# Changes to a minibinder against a Roadblock/LAMTOR2 domain protein

The target is a Roadblock/LAMTOR2 domain-containing protein from Calditerrivibrio nitroreducens.

Target sequence: MFNKTLENILNSVKGIRMVAIFDKDGFVVYNVGDENIADEISAEFSSLLKYLKKISVNLDINSINSFIFEGENRKMLFKKITDEYYVVVSMDVEAIIGKLRYVLDLMNEQIIKELL

Starting binder: DEEELEELNEELDDLEDQAYYYLKKDDKDGLREIAKELVKVLSEYAKALAGITHDVDKYEVDISESNGTKYLTIYIGGLPYTIDERVN

Modelled complex:
């Protein structure tokens, strides 16, 4: 079930604070971990995607598969699952993001199945 | 199994710390040896986490550097697993 899938991701890499599924309109579909982080992202996510799509078309990137914010206090990975849904992971700066990418790749088909 | 995943994650954390040590020392022989251990544990981890069975004898190791950051990447089952230096 989705709670277990997201909890397994949450517990897979040391330093992960939140795992959530967002729709393209910025609504949280599922969330495990720190709800405050999910709420803050939800307020701005739709606008962020709109700006990224504009830039991506202008730069001939077209479809964005993933992006990462690496900040002073936090890292965040946004990964497109389908045209409608993104998985978003917030983590401490020391978290091993390459391990997280591997975990998300392993679970990609399971996540898609559970969204249907 | 939740307990199995916790034990495998702890084992991966330990191996990843060792890989990090070898990355900092640019010890390629150490990295290749730790990659063998990582592949064994990753195979158990992938099965426990996602029901995916890797062929433990079929993997590739890439040791690389970009912008002063050193990386160990293991390709298993066609998927990259990457350990980098734990720097900001």
């Amino acid at each position: 079930m989705f709670n277990k899938t997201l909890e397994n991701i949450l517990n897979s890499v040391k330093g992960i604070r939140m795992v959530a599924i967002f729709d393209k309109d910025g609504f949280v579909v599922y969330n495990v971990g720190d709800e405050n982080i999910a709420d803050e992202i939800s307020a701005e996510f739709s606008s962020l995607l709109k700006y990224l799509k504009k830039i991506s078309v202008n730069l001939d990137i077209n479809s964005i598969n993933s992006f990462i914010f690496e900040g002073e206090n936090r890292k965040m990975l946004f990964k497109k699952i389908t045209d409608e849904y993104y998985v978003v992971v917030s983590m401490d700066v020391e978290a091993i993001i390459g391990k997280l990418r591997y975990v998300l790749d392993l679970m990609n088909e399971q996540i898609i199945k559970e969204l249907l | 199994d939740e307990e199995e995943l916790e034990e495998l994650n702890e084992e991966l954390d330990d191996l990843e710390d060792q890989a990090y040590y070898y990355l900092k020392k640019d010890d390629k022989d150490g990295l290749r040896e730790i990659a063998k251990e990582l592949v064994k544990v990753l195979s158990e981890y992938a099965k426990a986490l996602a029901g995916i069975t890797h062929d433990v004898d079929k993997y590739e190791v890439d040791i690389s550097e970009s912008n002063g950051t050193k990386y160990l990447t293991i390709y298993i089952g066609g998927l990259p697993y990457t350990i980098d230096e734990r720097v900001n």

Every structure and binding outcome described here came from prediction, and none was measured.

1. The first variant combined A46V, D84V and R86E. Binder A46, in helix 2, rested against target L106, while D84 and R86, in strand 3, made no consistent contact. The mutant was predicted to bind far less avidly than the starting design, which remained the current lead. It could not be placed on the target with confidence, so neither its contacts nor the responsible change could be identified.

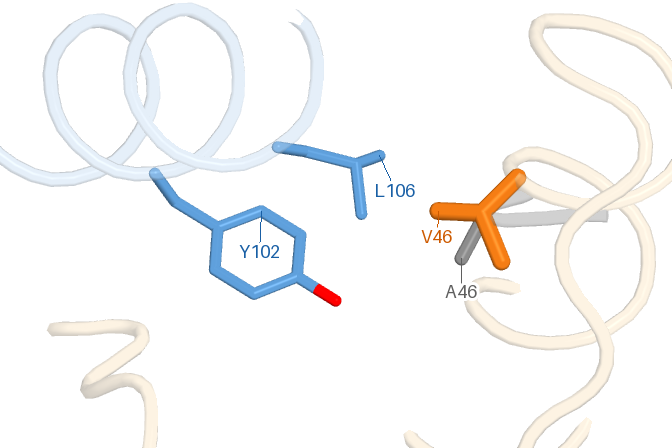
A46V with target Y102 and L106, showing the old side chain in gray, the new one in orange and target residues in blue. In every panel, a dashed line is a polar contact in that particular model; the text counts only contacts that most of the models share.

2. Y81D replaced a strand 3 tyrosine that lay against target K99 and Y102. In the prediction, this binder underperformed the current lead. The aspartate only grazed target R101. Binder H54 and I76 settled against Y102, but L79 left target D105 and L106, and D13 lost its salt bridge to K99. A short carboxylate probably could not replace the broad nonpolar face of the ring.

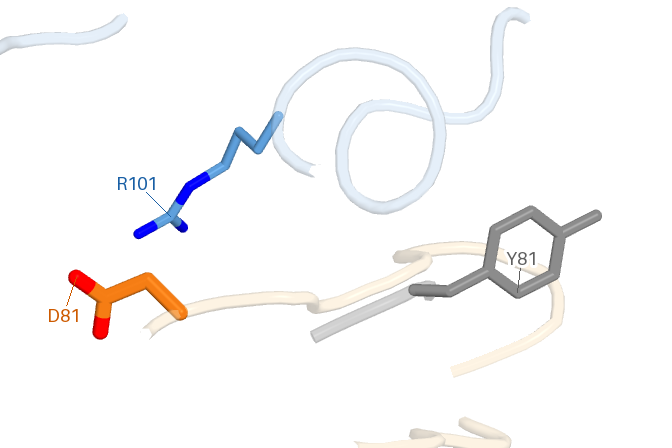
Y81D with target R101, the old binder laid onto the new pose.

3. Y45T shortened a helix 2 residue that lightly touched target S12 and V103. The change reduced predicted binding. The threonine made no lasting contact, and binder I52 came away from target L106. The tyrosine's bulk may have helped to seat this part of the binder, despite its faint direct contacts.

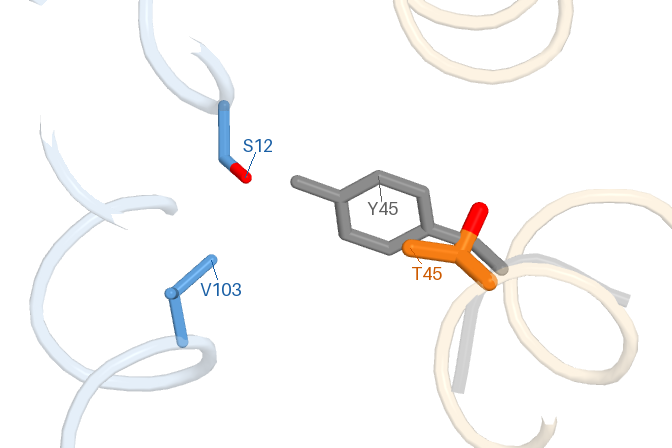
Y45T with target S12 and V103.

4. I76R put a long, charged side chain in strand 2, where the isoleucine had just reached target Y102. It was predicted to weaken binding. The arginine hydrogen-bonded to Y102, but binder L79 lost its hold on both Y102 and L106. The new polar contact was apparently a poor exchange for that hydrophobic packing.

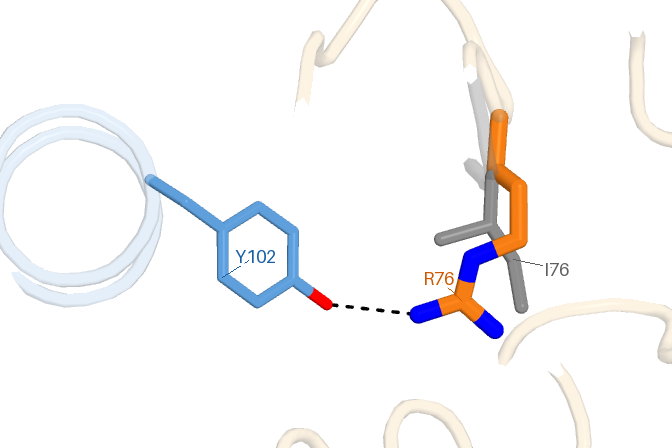
I76R with target Y102.

5. N9F replaced a helix 1 asparagine that brushed target N11, S12 and K99. The modelled association seemed to deteriorate. The phenylalanine leaned on S12, and the salt bridge from binder D13 to K99 disappeared. This polar patch probably suited an amide better than a ring that cannot form ordinary hydrogen bonds.

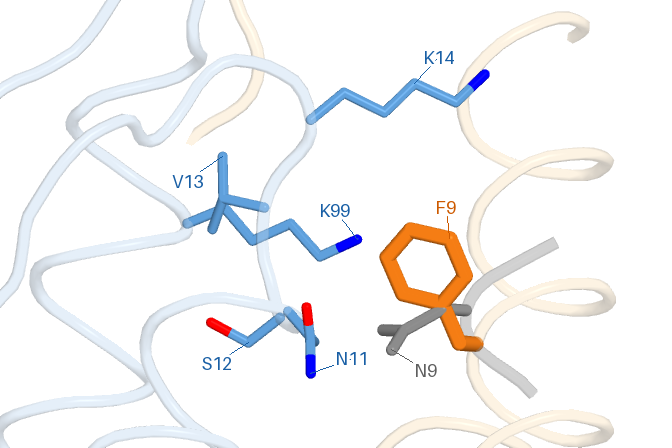
N9F with target N11, S12, V13, K14 and K99.

6. L5N and L49Y came together. Binder L5, in helix 1, grazed target N8, and L49, in helix 2, sat against N8 and M107. The mutant was expected to bind less avidly than the current lead. Both new residues kept the same partners, so the contacts did not explain the loss, and neither change could be singled out.

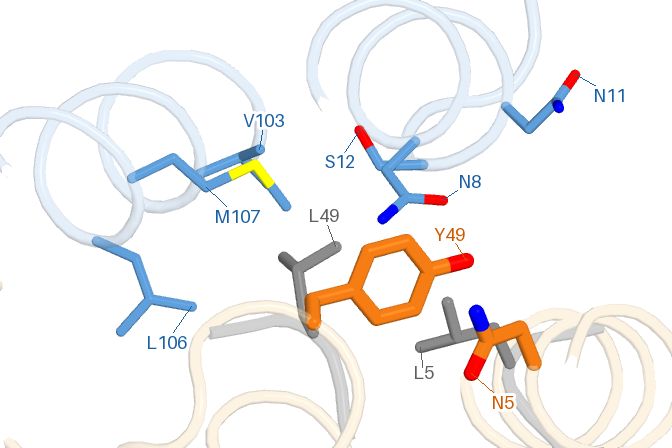
L49Y and L5N with target N8, N11, S12, V103, L106 and M107.

7. D13N was paired with P80S. Binder D13, in helix 1, formed the salt bridge to target K99, and P80, in strand 3, lightly touched Y102 and D105. This binder outperformed the current lead in the prediction and took its place, carrying both changes forward. N13 only skimmed target K14 and K99, and S80 skimmed G98 and Y102. The salt bridge was evidently dispensable in this combination, though the contacts offered no clear reason for the gain.

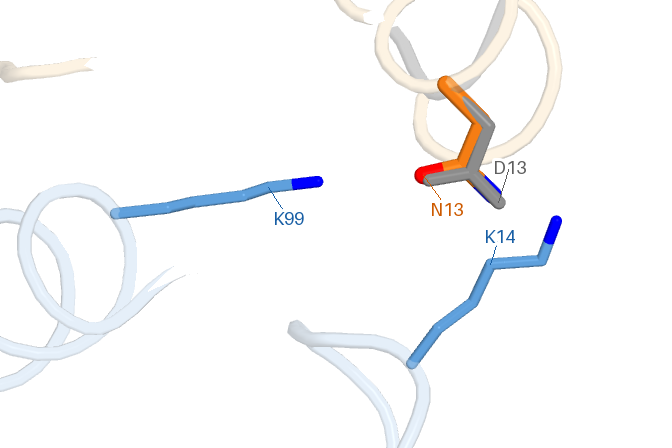
D13N with target K14 and K99.

8. E10D, E60D and E85K changed glutamates in helix 1, strand 1 and strand 3, none in regular contact with the target. Together they boosted predicted binding, and this variant became the current lead. The new side chains also stayed clear of the target, but binder Y20 now lay against target I96. The effect may have been indirect, through the binder's shape or surface charge, and could not be assigned to one change.

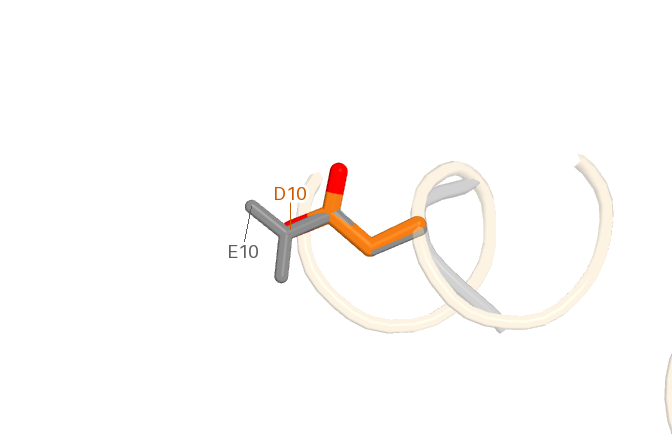
E10D, with no target residue close enough to be drawn.

9. The next variant carried I52Y, Y81E and R86N. Binder I52, in a loop, rested on target L106, Y81 covered K99 and Y102, and R86 had no regular partner. The set greatly weakened predicted binding. Y52 and E81 retained those contacts, N86 remained free, and binder L12 and H54 added packing against K99 and Y102, respectively. The contacts therefore did not account for the drop. An acid at position 81 was a plausible contributor, given Y81D, but was not isolated here.

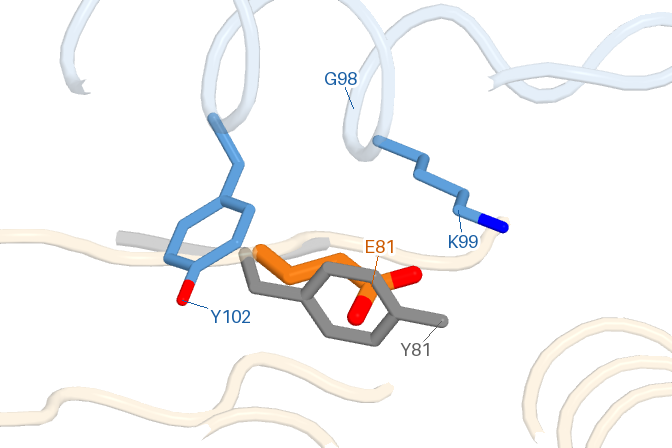
Y81E with target G98, K99 and Y102.

10. A46Q and L49F enlarged two helix 2 residues and were accompanied by R86E. A46 had touched target L106, L49 had touched N8 and M107, and R86 had no steady partner. The computed association deteriorated sharply. Q46 added packing and a hydrogen bond with Y102, F49 extended to V103 and L106, and E86 remained free. Binder T82 also gained a backbone hydrogen bond with K99. However, binder I52 left L106, L79 left D105, and H54 lost its hydrogen bond to Y102. The larger side chains may have displaced their neighbours, although R86E could also have contributed.

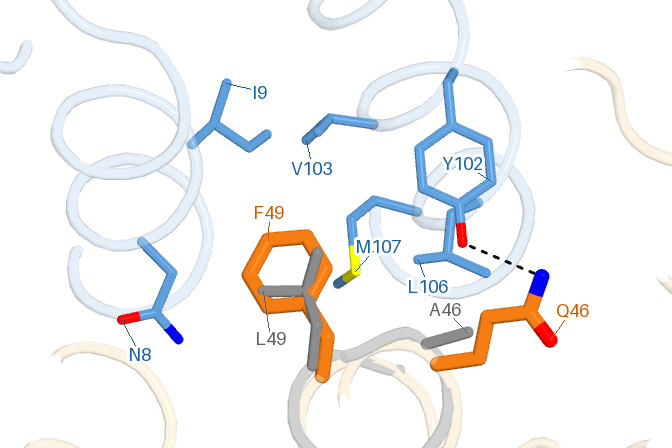
L49F and A46Q with target N8, I9, Y102, V103, L106 and M107.

11. I52T put a smaller, more polar residue at the loop position facing target L106. The mutant was predicted to bind about as well as the current lead and was not carried forward. The threonine still met L106, probably because its branched shape preserved enough of the fit. Binder N9 gained hydrogen bonds to target K99 and the S12 backbone, while binder E2 lost a salt bridge to target K4.

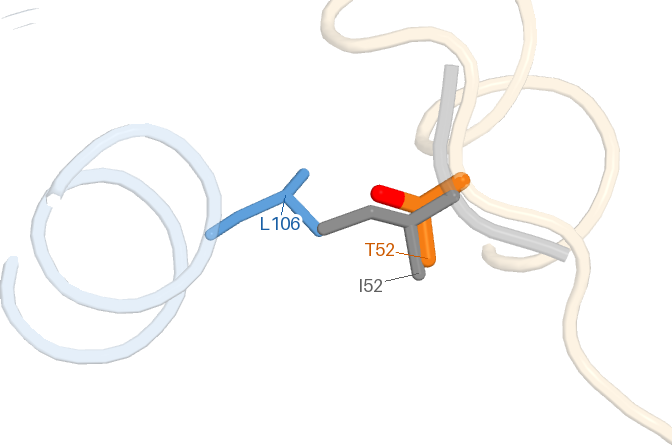
I52T with target L106.

12. Y20Q replaced the helix 1 tyrosine that lay against target I96. In the prediction, this binder outperformed the current lead and succeeded it. The glutamine only brushed I96, while binder N9 gained a hydrogen bond to target K99. The ring's packing was evidently unnecessary, and a slimmer side chain may have let helix 1 settle more favorably.

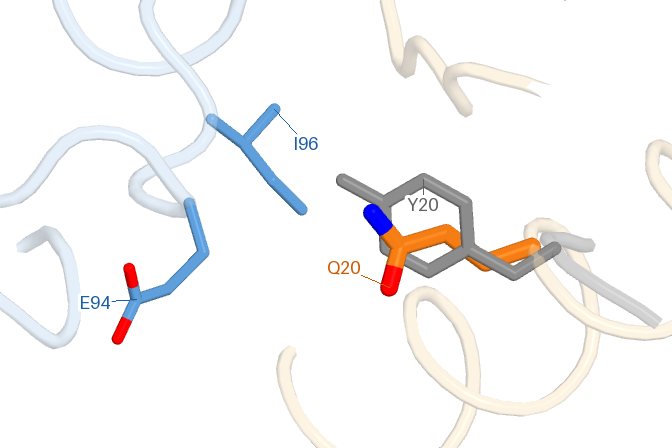
Y20Q with target E94 and I96.

13. D1S was combined with Y45W. The binder's N-terminal aspartate had no regular partner, and Y45 grazed target S12, Y102 and V103. The pair did not appreciably alter predicted binding and was not kept. S1 stayed free, while the tryptophan pressed against all of those residues and K99, and binder L49 reached V103. Binder N9, however, lost its packing against S12 and its hydrogen bond to K99, which may have offset the gain.

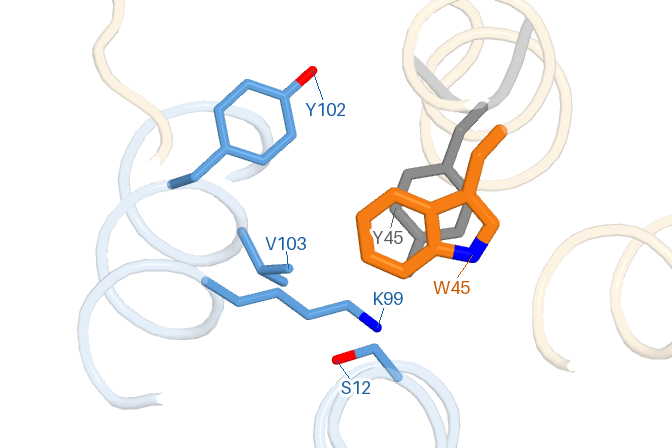
Y45W with target S12, K99, Y102 and V103, in the variant also carrying D1S.

14. Y45W was then made alone, again replacing the tyrosine's light contacts with target S12, Y102 and V103. It left predicted binding essentially unchanged, and the current lead stood. The tryptophan packed as before, with binder L49 reaching V103 and L12 reaching K99. Binder N9 gave up its packing against S12 and its hydrogen bonds to K99 and the N11 backbone. The larger ring seemed to gain its contacts at the asparagine's expense.

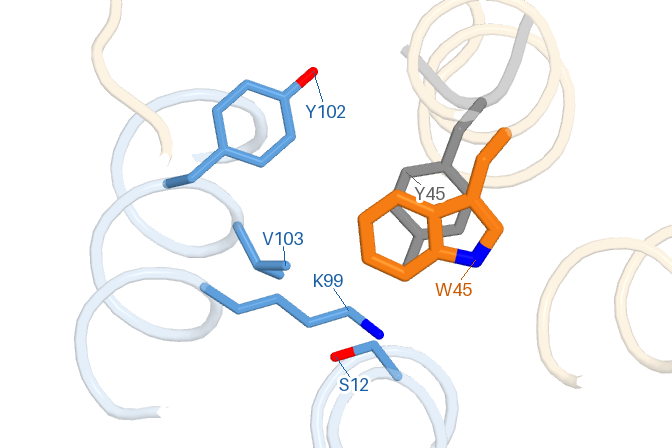
Y45W alone, with target S12, K99, Y102 and V103.

15. S80P and Y81F changed adjacent strand 3 residues, the serine skimming target G98 and Y102 and the tyrosine covering K99 and Y102. The modelled association seemed to hold, and the current lead was retained. Both positions kept their contacts. This suggested that the ring at 81 mattered more than its hydroxyl, and that serine at 80 was not essential.

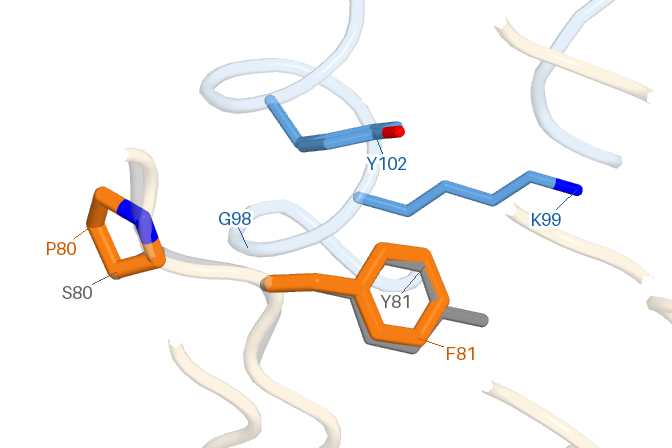
Y81F and S80P with target G98, K99 and Y102.

16. L42F was paired with S80E. Binder L42, in helix 2, rested against target Y102, while S80 lightly touched G98 and Y102. The mutant was expected to bind less avidly than the current lead. The contacts were unchanged and did not explain this. Either crowding by the phenylalanine or the added charge could have been responsible.

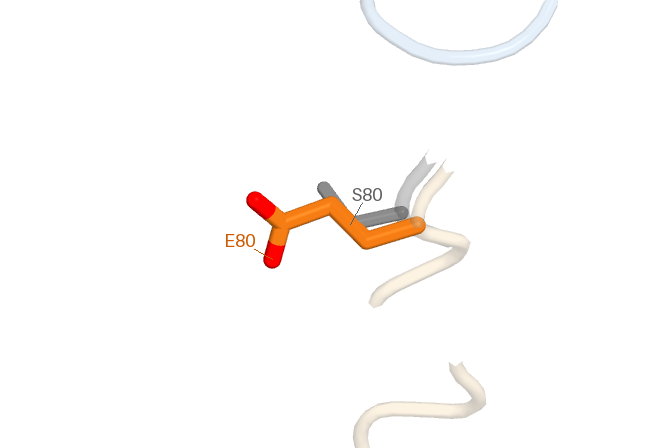
S80E, with no target residue close enough to be drawn.

17. E6K, Y45W and I83V came together. Binder E6, in helix 1, had no regular partner, Y45 grazed target S12, Y102 and V103, and I83, in strand 3, grazed I96. In the prediction, this binder performed like the current lead and did not replace it. K6 stayed free and V83 still brushed I96. W45 again packed against S12, K99, Y102 and V103, and L49 reached V103, while N9 lost its packing against S12, apparently another even trade.

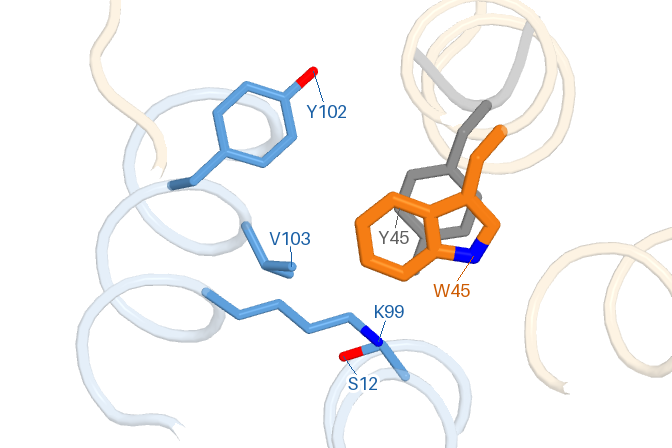
Y45W with target S12, K99, Y102 and V103, in the variant also carrying E6K and I83V.

The best design overall was variant 12, carrying E10D, D13N, Y20Q, E60D, P80S and E85K. It was predicted to bind far better than the starting design, with a confidently modelled interface.

Final binder: DEEELEELNDELNDLEDQAQYYLKKDDKDGLREIAKELVKVLSEYAKALAGITHDVDKYDVDISESNGTKYLTIYIGGLSYTIDKRVN

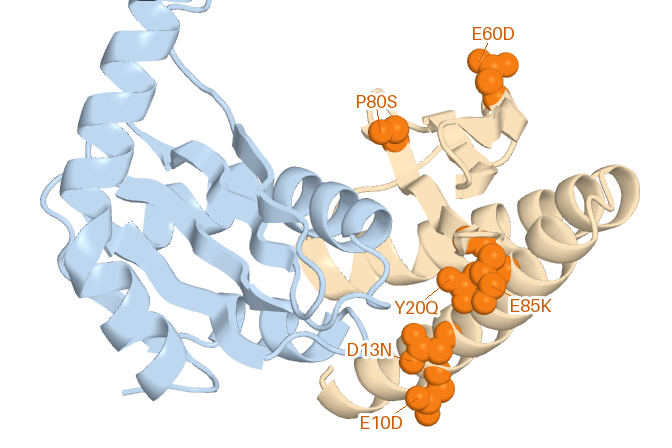
The whole final complex, with the target in pale blue, the binder in pale orange and side chains that differ from the start as orange spheres.

The predictions favored a snug, largely nonpolar surface against the target helix bearing K99, Y102, L106 and M107. Binder L42, A46, L49, A50, I52, L79 and Y81 supplied it, and H54 added a hydrogen bond to Y102. They favored an aromatic ring at 81 and a large one at 45, where tryptophan merely matched tyrosine, and they tolerated threonine at 52. Around that core they favored polar residues: N9 hydrogen-bonding to target N11, S12 and K99, E16 lying against I96 and pairing with K99, and glutamine over tyrosine at 20. Binder E2 and R86 formed salt bridges to target K4 and E70 in the final model, whereas an acid at 13 was unnecessary.

The predictions argued against aspartate at 81, threonine at 45, arginine at 76 and phenylalanine at 9. Enlarging residues 42, 46 or 49 and replacing R86 also called for caution, although those changes were only seen in combinations. Extra contacts brought no predicted benefit when they came at the expense of existing ones around Y102, L106 or binder N9.